Designing an antibody Fv against a Limosilactobacillus restriction endonuclease

Let us begin with the surface that the binder covered. On our target, a restriction endonuclease from Limosilactobacillus, it ran from the N-terminus across largely hydrophobic strands to neighbouring helices and the C-terminal tail, with lysine and arginine side chains along the way. Every structure and outcome here came from computational prediction rather than measurement, and real binding may differ.

The target sequence: MQKVYLQVKRYAPDNSVQMPEITAFSGSIKLKHADRGVFITTSTFTQGAINAAKDLNITLVNGEMLTNLMIQYQVGVEVKEHYMTYKIDGNMF

The starting Fv: VH: EVQLVQSGAEVKKPGESLKISCKGSGYIFALSPTGWVRQMPGKGLEWMGDIFSLMDETTYSEKFKVQVTISADKSISTAYLQWSSLKASDTAMYYCARGMFDEVIIMNGALDYWGQGTLVTVSS VL: DIVMTQTPLSLSVTPGQPASISCRSSQSVLDDDGDNELHWYLQKPGQSPQLLIYKASNRLSGVPDRFSGSGSGTDFTLKISRVEAEDVGVYYCSQTYGSPATFGQGTKVEIK

Predicted structure:
């Protein structure tokens, strides 16, 4: 059994995720006894964050990628951006 | 509403190839594993493998690893189960199902929503 | 592979009476987080399986409260407090602790 820990951050478009958040997330993956991690933001990642994620084997999903994933999902269903975390344990996720 | 809709029943001959599909809707397909389960006629359930398409990661039961290919196209929210050369012993019902989320995403975990099944009949 | 053994394999129940199904695993399915990776499914006649109970005792949303799961480690029980006509079908336990995930043989529940 493999577990993937998911973190979602709803940041304004000009508030990029930086390296310290990625390194802190790696600690959370360990505390949750997960094997892998996915960090999702509605904004972007700095190059430092991207480099840290590669080194730590963490998958990153930025706002543009998330929008594309949600557009594919939205055929016949409306999705609200700020409820990603709220919908994790519901039928929508 | 979460739904998994599978391709229709197939009647094939030994040696033929086959690819069956499973389309997920009502959830973000790429963020959930999709598993495949076999049920041979009059028999119980067998887990075959799963795919987590966001990471393009596939896990197989050792029994099925060389017999089938599991793949996905996340752009159309669809997972696939594929045989290059069918055998009569492949006659079965094949289900796809969504991997459950419980604080984390669990590969090879409980399956909370199931497709309607695809009956594959292989006979000469 | 972890072998899941269900008893009984067949059960005929008077409507309104309780039913109990046992599931035993060949090794413990209790993980490092304290979760029993043991799940219960119902396959009604002509239908796909449906998840009832996950992690031994957690009822999935929409599952009637007459269904309950218990046990830990290697010994697990599914109970139906008052069997109804709609509960007819084959019940499977499943473990997801080991690889591959495996299912029990199934328990057929019928109304007599």
């Amino acid at each position: 059994m493999q577990k993937v820990y998911l973190q979602v951050k709803r940041y304004a478009p000009d508030n990029s995720v930086q390296m310290p958040e990625i390194t802190a997330f790696s600690g959370s993956i360990k505390l949750k006894h997960a094997d892998r991690g996915v960090f999702i933001t509605t904004s972007t990642f700095t190059q430092g964050a991207i480099n840290a994620a590669k080194d730590l084997n963490i998958t990153l999903v930025n706002g543009e990628m998330l929008t594309n994933l949600m557009i594919q999902y939205q055929v016949g269903v409306e999705v609200k951006e700020h409820y990603m975390t709220y919908k994790i344990d519901g039928n929508m996720f | 509403e979460v739904q998994l809709v599978q391709s229709g029943a197939e009647v094939k001959k030994p040696g033929e190839s086959l690819k069956i599909s499973c389309k997920g809707s009502g959830y973000i397909f790429a963020l959930s594993p999709t598993g495949w389960v076999r049920q041979m006629p009059g028999k119980g359930l067998e887990w075959m493998g799963d795919i987590f398409s966001l990471m393009d990661e596939t896990t197989y039961s050792e029994k099925f690893k060389v017999q089938v290919t599991i793949s996905a196209d996340k752009s159309i929210s669809t997972a696939y189960l594929q045989w290059s050369s069918l055998k009569a012993s492949d006659t079965a019902m094949y289900y796809c199902a969504r991997g459950m989320f419980d604080e984390v995403i669990i590969m090879n975990g409980a399956l909370d929503y199931w497709g309607q099944g695809t009956l594959v009949t292989v006979s000469s | 592979d972890i072998v899941m053994t269900q008893t009984p394999l067949s059960l005929s129940v008077t409507p309104g009476q309780p039913a109990s199904i046992s599931c035993r695993s060949s090794q413990s399915v209790l993980d490092d987080d304290g979760d029993n990776e043991l799940h219960w499914y119902l396959q009604k006649p002509g239908q796909s399986p449906q998840l009832l109970i996950y992690k031994a005792s957690n009822r999935l949303s929409g599952v009637p409260d007459r269904f309950s799961g218990s046990g830990s480690g290697t010994d697990f029980t599914l109970k139906i407090s008052r069997v109804e006509a709609e509960d007819v079908g084959v019940y499977y336990c499943s473990q997801t602790y080991g690889s591959p995930a495996t299912f029990g043989q199934g328990t057929k529940v019928e109304i007599k």

Numbering is sequential along each chain and follows no antibody scheme. I will mark binder residues as heavy or light; all others belong to the target. Each mutant was made from the best design so far and compared with it.

1. For heavy E57Y + heavy F101N + light E37L, predicted binding showed no clear change. Heavy Y57 traded a salt bridge with target R36 for packing against V4, D35 and R36. Heavy N101 hydrogen-bonded to the backbone of F93, where the phenylalanine had lacked a steady partner, while light L37 let go of M1. The pose shifted, and gains may have offset losses. The starting design stayed.

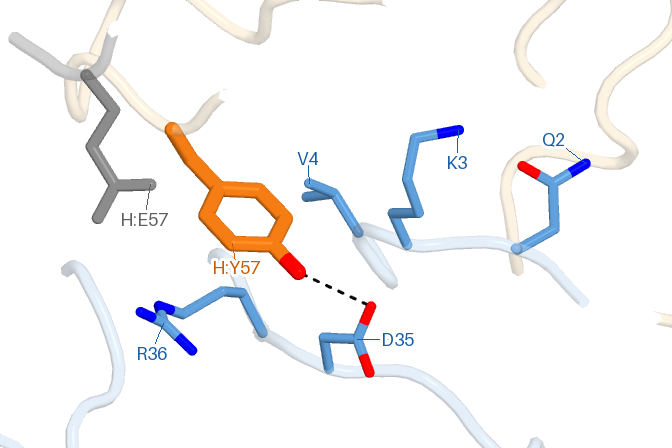
Heavy E57Y, with the old side chain in gray, the new one in orange, and target residues including V4, D35 and R36 in blue. Dashes in these pictures mark polar contacts in a single prediction; some don't hold up in repeat predictions, and the text doesn't count them.

2. When introduced into this binder, heavy A30F + heavy E57W + light E37M had little effect on modelled binding. Heavy A30 had only grazed L69, whereas phenylalanine lay against the helical residues L69, M70 and Y73. Heavy W57 replaced the R36 salt bridge with packing, and light M37 stayed on M1. As the pose moved, however, heavy I28 lost Y73, so the added bulk seemed mainly to redistribute contact.

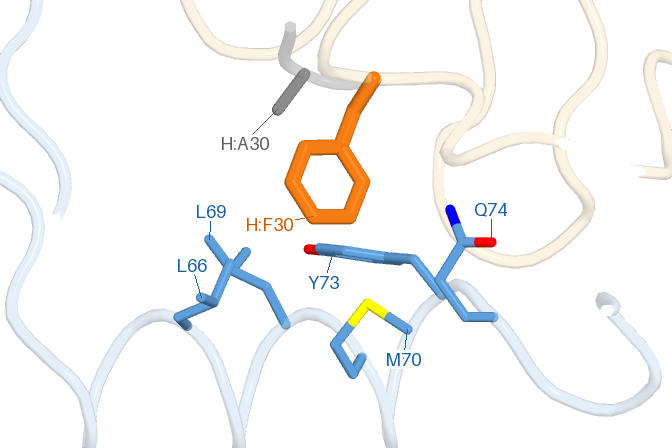
Heavy A30F beside target L66, L69, M70 and Y73.

3. The predicted affinity with heavy I106L + light E37I trailed that of the starting design. Both original residues had rested against target M1. Their replacements may have disturbed that fit, but the mutant could not be placed reliably enough to tell.

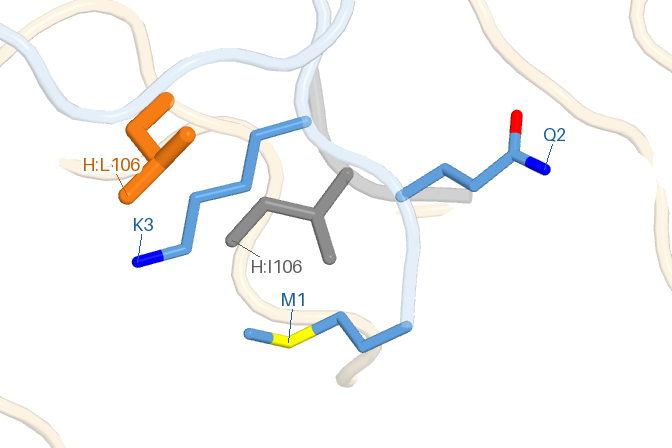
Heavy I106L, laid onto the earlier design's pose, near target M1, Q2 and K3.

4. As for heavy Y27W + heavy R98G, the binder ended up with weaker computed binding. Heavy Y27 had merely brushed Y73, and heavy R98 had made no lasting target contact. With no dependable new pose either, the contacts did not explain the loss.

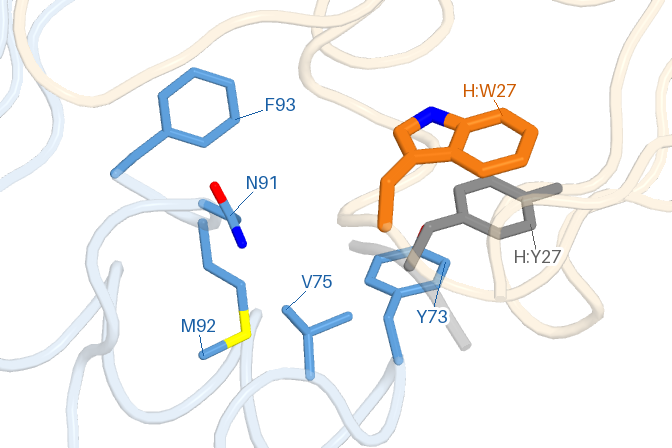
Heavy Y27W with target Y73, V75, M92 and F93.

5. Under heavy I105E + heavy M107V + light D35N, predicted affinity held steady. In CDR-H3, heavy I105 and heavy M107 had formed backbone hydrogen bonds with target V4 and Q2, and their replacements only skimmed that strand. Light position 35 had no steady contact before or after. The binder shifted, bringing heavy W47 and heavy D50 onto M1 and pairing the backbone of heavy I28 with M92, which perhaps compensated. Nothing was carried forward.

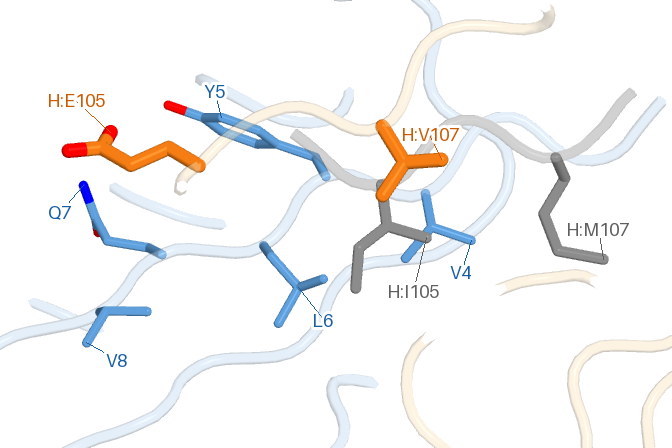
Heavy I105E + heavy M107V along target V4 to V8, with the old binder laid onto the new pose.

6. Heavy F52H + heavy F101T + light D31R was predicted to leave the binder holding the target less tightly. Heavy F52 had covered V4, heavy F101 had lacked a stable contact, and light D31 had formed a salt bridge with K3. Turning an acid into a base beside that lysine was a plausible cost, though the mutations came together and the new pose was uncertain.

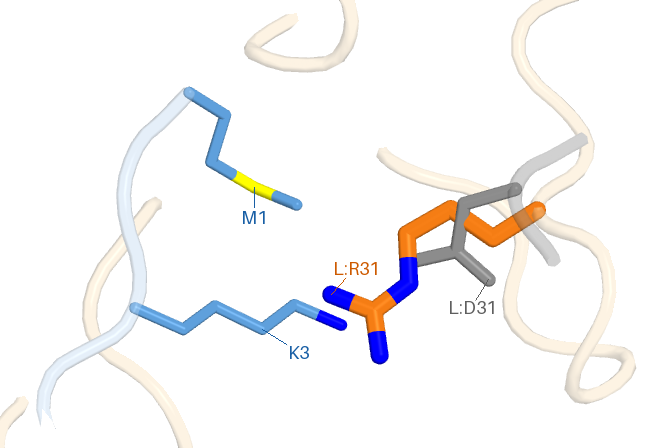
Light D31R, superimposed on the earlier design's pose, near target M1 and K3.

7. For heavy I28F + heavy M107Q, the direction of predicted binding was steeply downward. Heavy I28 had leaned on Y73, while heavy M107 had packed against Q2 and bonded to its backbone. No trustworthy pose emerged. A bulky ring at the helix or a polar amide at the N-terminus might have been responsible.

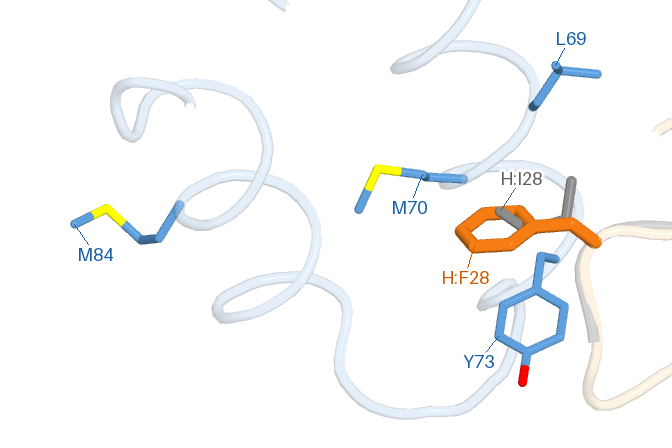
Heavy I28F among target L69, M70, Y73 and M84.

8. When introduced together, heavy F52Y + heavy L54I improved predicted binding, giving a new best design so far. In CDR-H2, heavy Y52 kept an aromatic ring on V4, and heavy I54 rested on V61, where leucine had touched both V38 and V61. Elsewhere, heavy F101 reached F93, heavy I106 reached K3 and light D31 reached M1. These conservative changes may have seated the whole binder better on the hydrophobic strands. Both were carried forward.

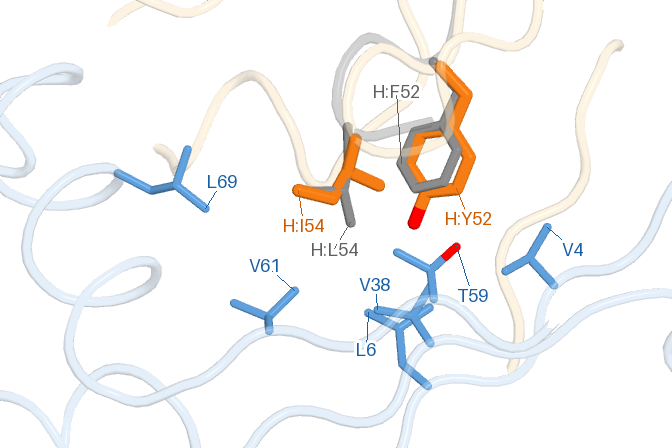
Heavy F52Y + heavy L54I with target V4, L6, V38 and V61.

9. The computed affinity with heavy Y52W + heavy I106N fell far behind that of the best design so far. Heavy Y52 had sat on V4, and heavy I106 on M1 and K3. Tryptophan may have been too large, or asparagine too short and polar, but there was no reliable structure to decide the matter.

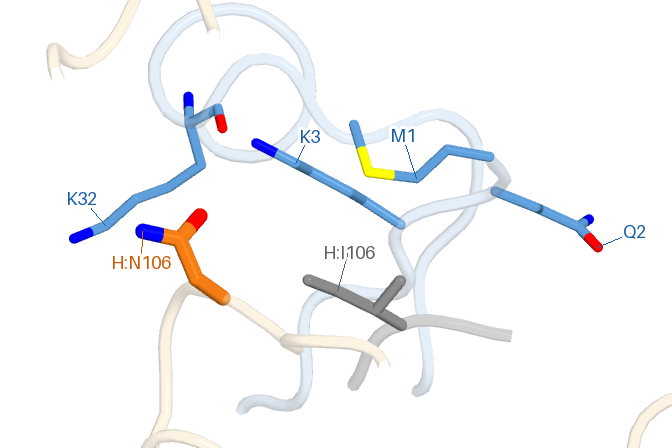
Heavy I106N, placed on the earlier design's pose, near target M1, Q2, K3 and K32.

10. As for heavy M55L + heavy F101P + heavy V104T, the binder came out binding worse in the prediction. Heavy L55 preserved methionine's contacts with V4, R36, V38 and T59. But heavy P101 lost F93, and heavy T104 only brushed Y5, where valine had packed against K3 and Y5. The pose shifted too, and the lost CDR-H3 packing seemed the likelier cause.

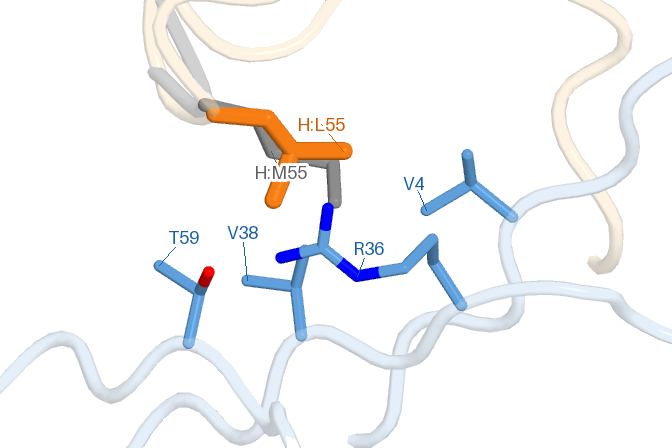
Heavy M55L with target V4, R36, V38 and T59.

11. Under heavy G26S + heavy Y52W + light Y97H, expected affinity dropped sharply. Heavy G26 and light Y97 had scarcely reached Y73 and M1, respectively, whereas heavy Y52 had lain against V4. The mutant found no convincing pose. Tryptophan at heavy 52 had again accompanied a large loss, suggesting limited room there, although it was never tested alone.

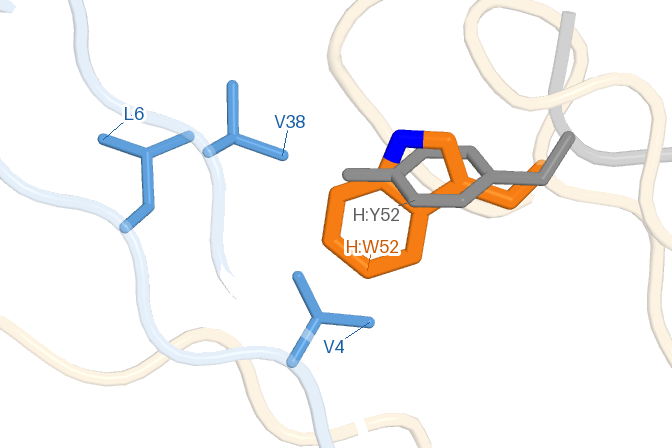
Heavy Y52W beside target V4, L6 and V38.

12. Heavy M55E + heavy E103M + light T96L was expected to leave the binder far more weakly bound. Heavy E103 had lightly touched Y5 and K32, as light T96 had M1, while heavy M55 had nestled among V4, R36, V38 and T59. The new arrangement was unresolved, but burying a carboxylate between valines could have been costly, even with R36 nearby.

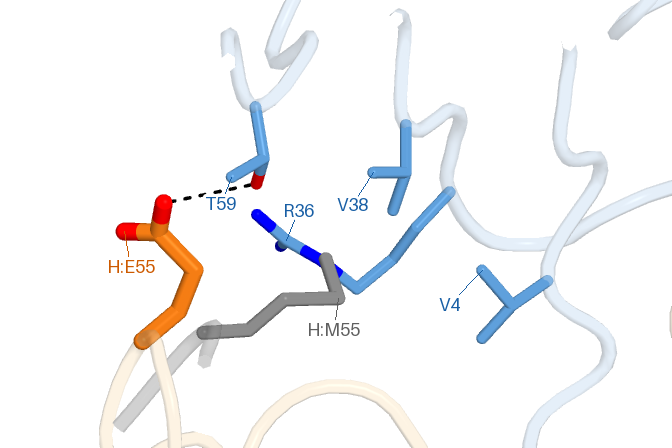
Heavy M55E among target V4, R36, V38 and T59.

13. For heavy M55L + heavy D102G + heavy I106R, predicted binding moved upward, and this became the best design so far. Heavy L55 kept methionine's partners. Heavy G102 just reached L6, where aspartate had made no steady contact; beside it, heavy F101 now packed against L6 and heavy E103 paired with its backbone. Glycine's flexibility may have let the loop follow the strand. Heavy R106 kept K3 but left M1 and brought like charges together, and light D31 lost its K3 salt bridge. The gain therefore belonged to the set, which was carried forward whole.

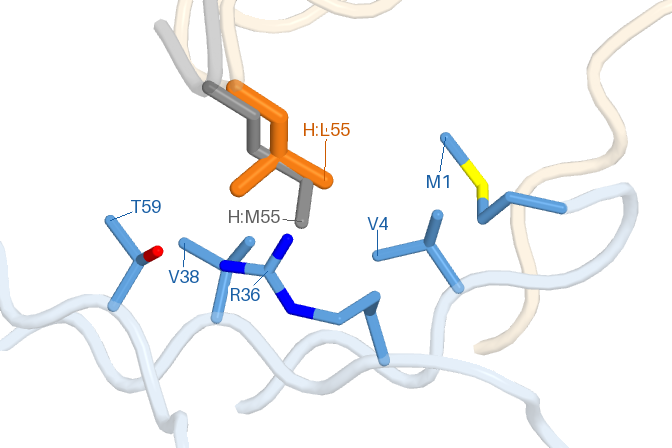
Heavy M55L with target M1, V4, R36, V38 and T59.

14. When introduced into that design, heavy F101L + heavy M107L impaired modelled binding. Heavy L107 retained the backbone bond to Q2 while moving its side chain from M1 to Q2 and V4. Heavy L101 gave up the ring's packing against L6 and F93 and only grazed N91. Leucine was perhaps too small to span that hydrophobic patch.

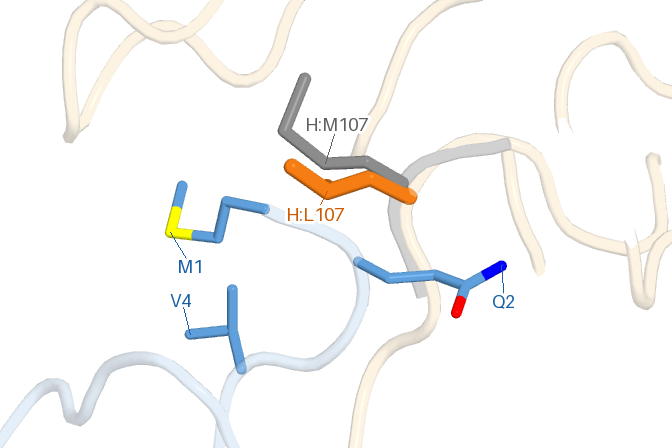
Heavy M107L near target M1, Q2 and V4.

15. The predicted affinity with heavy Y27I + heavy L55Y + heavy F101P lagged far behind that of the best design so far. Heavy position 27 remained marginal. Heavy Y55 gained a hydrogen bond to T59 but lost V38, and heavy P101 surrendered the packing on L6 and F93. Heavy L31 also left I40, and heavy I54 left V61. New hydrogen bonds, including those to the target's tail, apparently could not replace this hydrophobic contact.

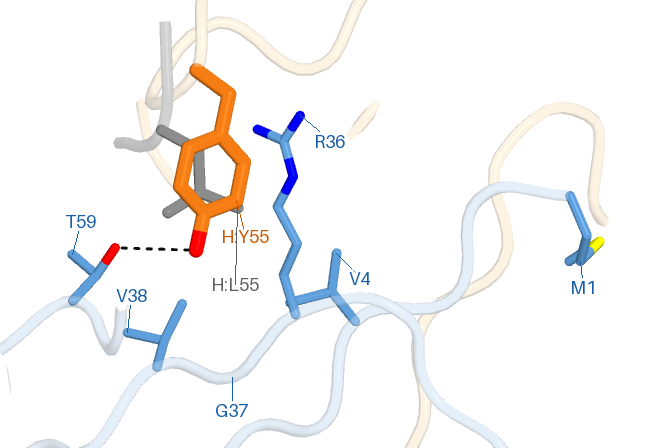
Heavy L55Y beside target V4, R36, V38 and T59.

16. As for heavy E103M + light D32N + light D33L, the binder finished with poorer computed binding. Heavy M103 still touched Y5 and paired with the L6 backbone, and light N32 still met H33. What disappeared were the salt bridges from heavy E103 to K32 and from light D33 to K3, along with that aspartate's hydrogen bond to H33. This basic patch seemed to prefer acidic partners.

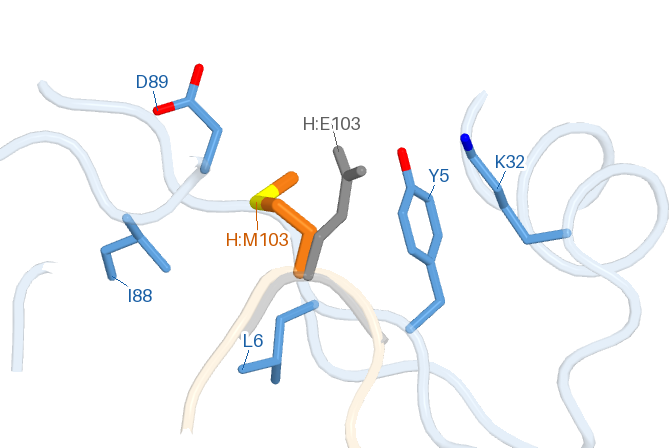
Heavy E103M with target Y5, L6 and K32.

17. Under heavy F29I + light D33Y, modelled affinity went down a long way. Heavy I29 stayed against Y73 but lost its backbone hydrogen bond to it. Light Y33 packed against K3, K32 and H33 and bonded to the backbone there, yet forfeited the K3 salt bridge. Charge pairing may have mattered more than added contact, or the smaller heavy residue may have unsettled CDR-H1.

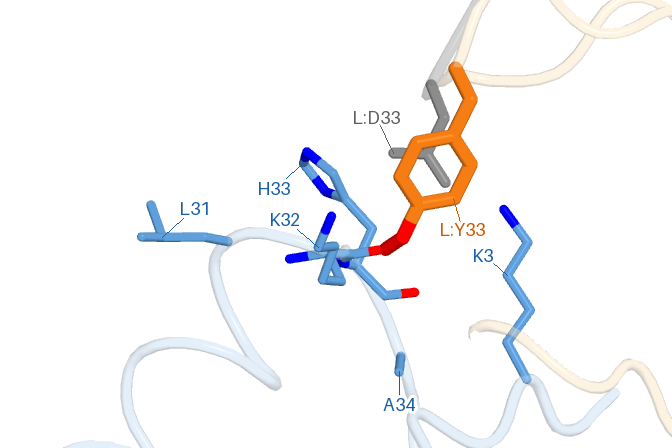
Light D33Y beside target K3, K32 and H33.

18. Heavy G26F + heavy A30H + heavy R106I was predicted to loosen the binder's hold. Heavy F26, like glycine, hardly met Y73. Heavy H30 kept the backbone bond to Y73 and added a further hydrogen bond and packing on L69 and Y73. Heavy I106 moved from K3 back to M1, and light D31 regained its salt bridge, although heavy I28 lost M92. These mostly attractive contacts did not account for the decline.

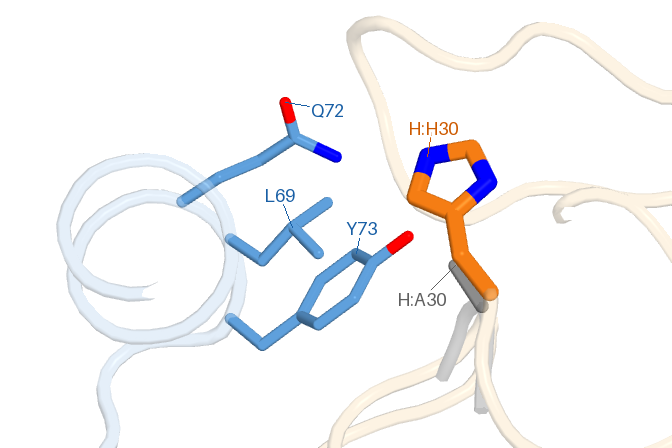
Heavy A30H near target L69, Q72 and Y73.

The best design overall was mutant 13, carrying heavy F52Y + heavy L54I + heavy M55L + heavy D102G + heavy I106R. Its predicted binding was far better than the starting design's, and its interface was modelled with moderate confidence.

Its sequence: VH: EVQLVQSGAEVKKPGESLKISCKGSGYIFALSPTGWVRQMPGKGLEWMGDIYSILDETTYSEKFKVQVTISADKSISTAYLQWSSLKASDTAMYYCARGMFGEVIRMNGALDYWGQGTLVTVSS VL: DIVMTQTPLSLSVTPGQPASISCRSSQSVLDDDGDNELHWYLQKPGQSPQLLIYKASNRLSGVPDRFSGSGSGTDFTLKISRVEAEDVGVYYCSQTYGSPATFGQGTKVEIK

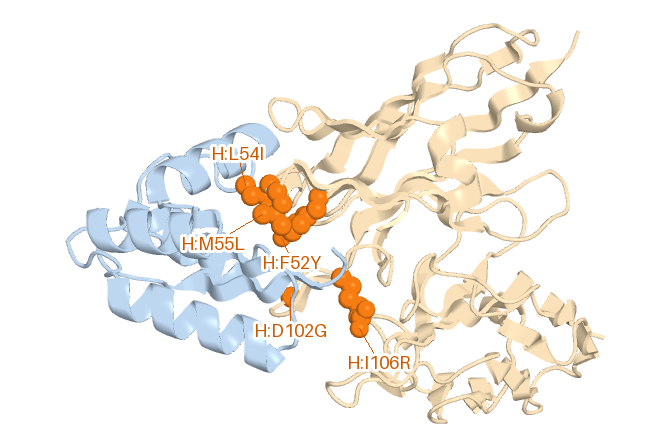
The whole final complex, with the target in pale blue, the binder in pale orange, and side chains that differ from the start as orange spheres.

So what did this target want? Over the strands bearing V4, V38, I40 and V61, the predictions favored well-fitted hydrophobic contact: tyrosine at heavy 52 and aliphatic side chains at heavy 31, 54 and 55. They favored a CDR-H3 that paired its backbone with Q2, V4 and L6 through heavy 107, 105 and 103, with glycine at heavy 102, methionine at heavy 107 and phenylalanine at heavy 101 spanning L6 and F93. At the helix, heavy I28 and heavy F29 supplied nonpolar packing around Y73.

Around that core, the favored design set acids against bases: light D33 with K3, heavy E103 with K32, and the apparently more replaceable heavy E57 with R36. Heavy R106, close to K3, was an exception whose own contribution remained unknown. The predictions argued against tryptophan at heavy 52, a charge or a ring at heavy 55, removing the heavy 101 ring once it was engaged, and giving up the acid at light 33. Because every mutant combined mutations, each of these preferences remains an inference.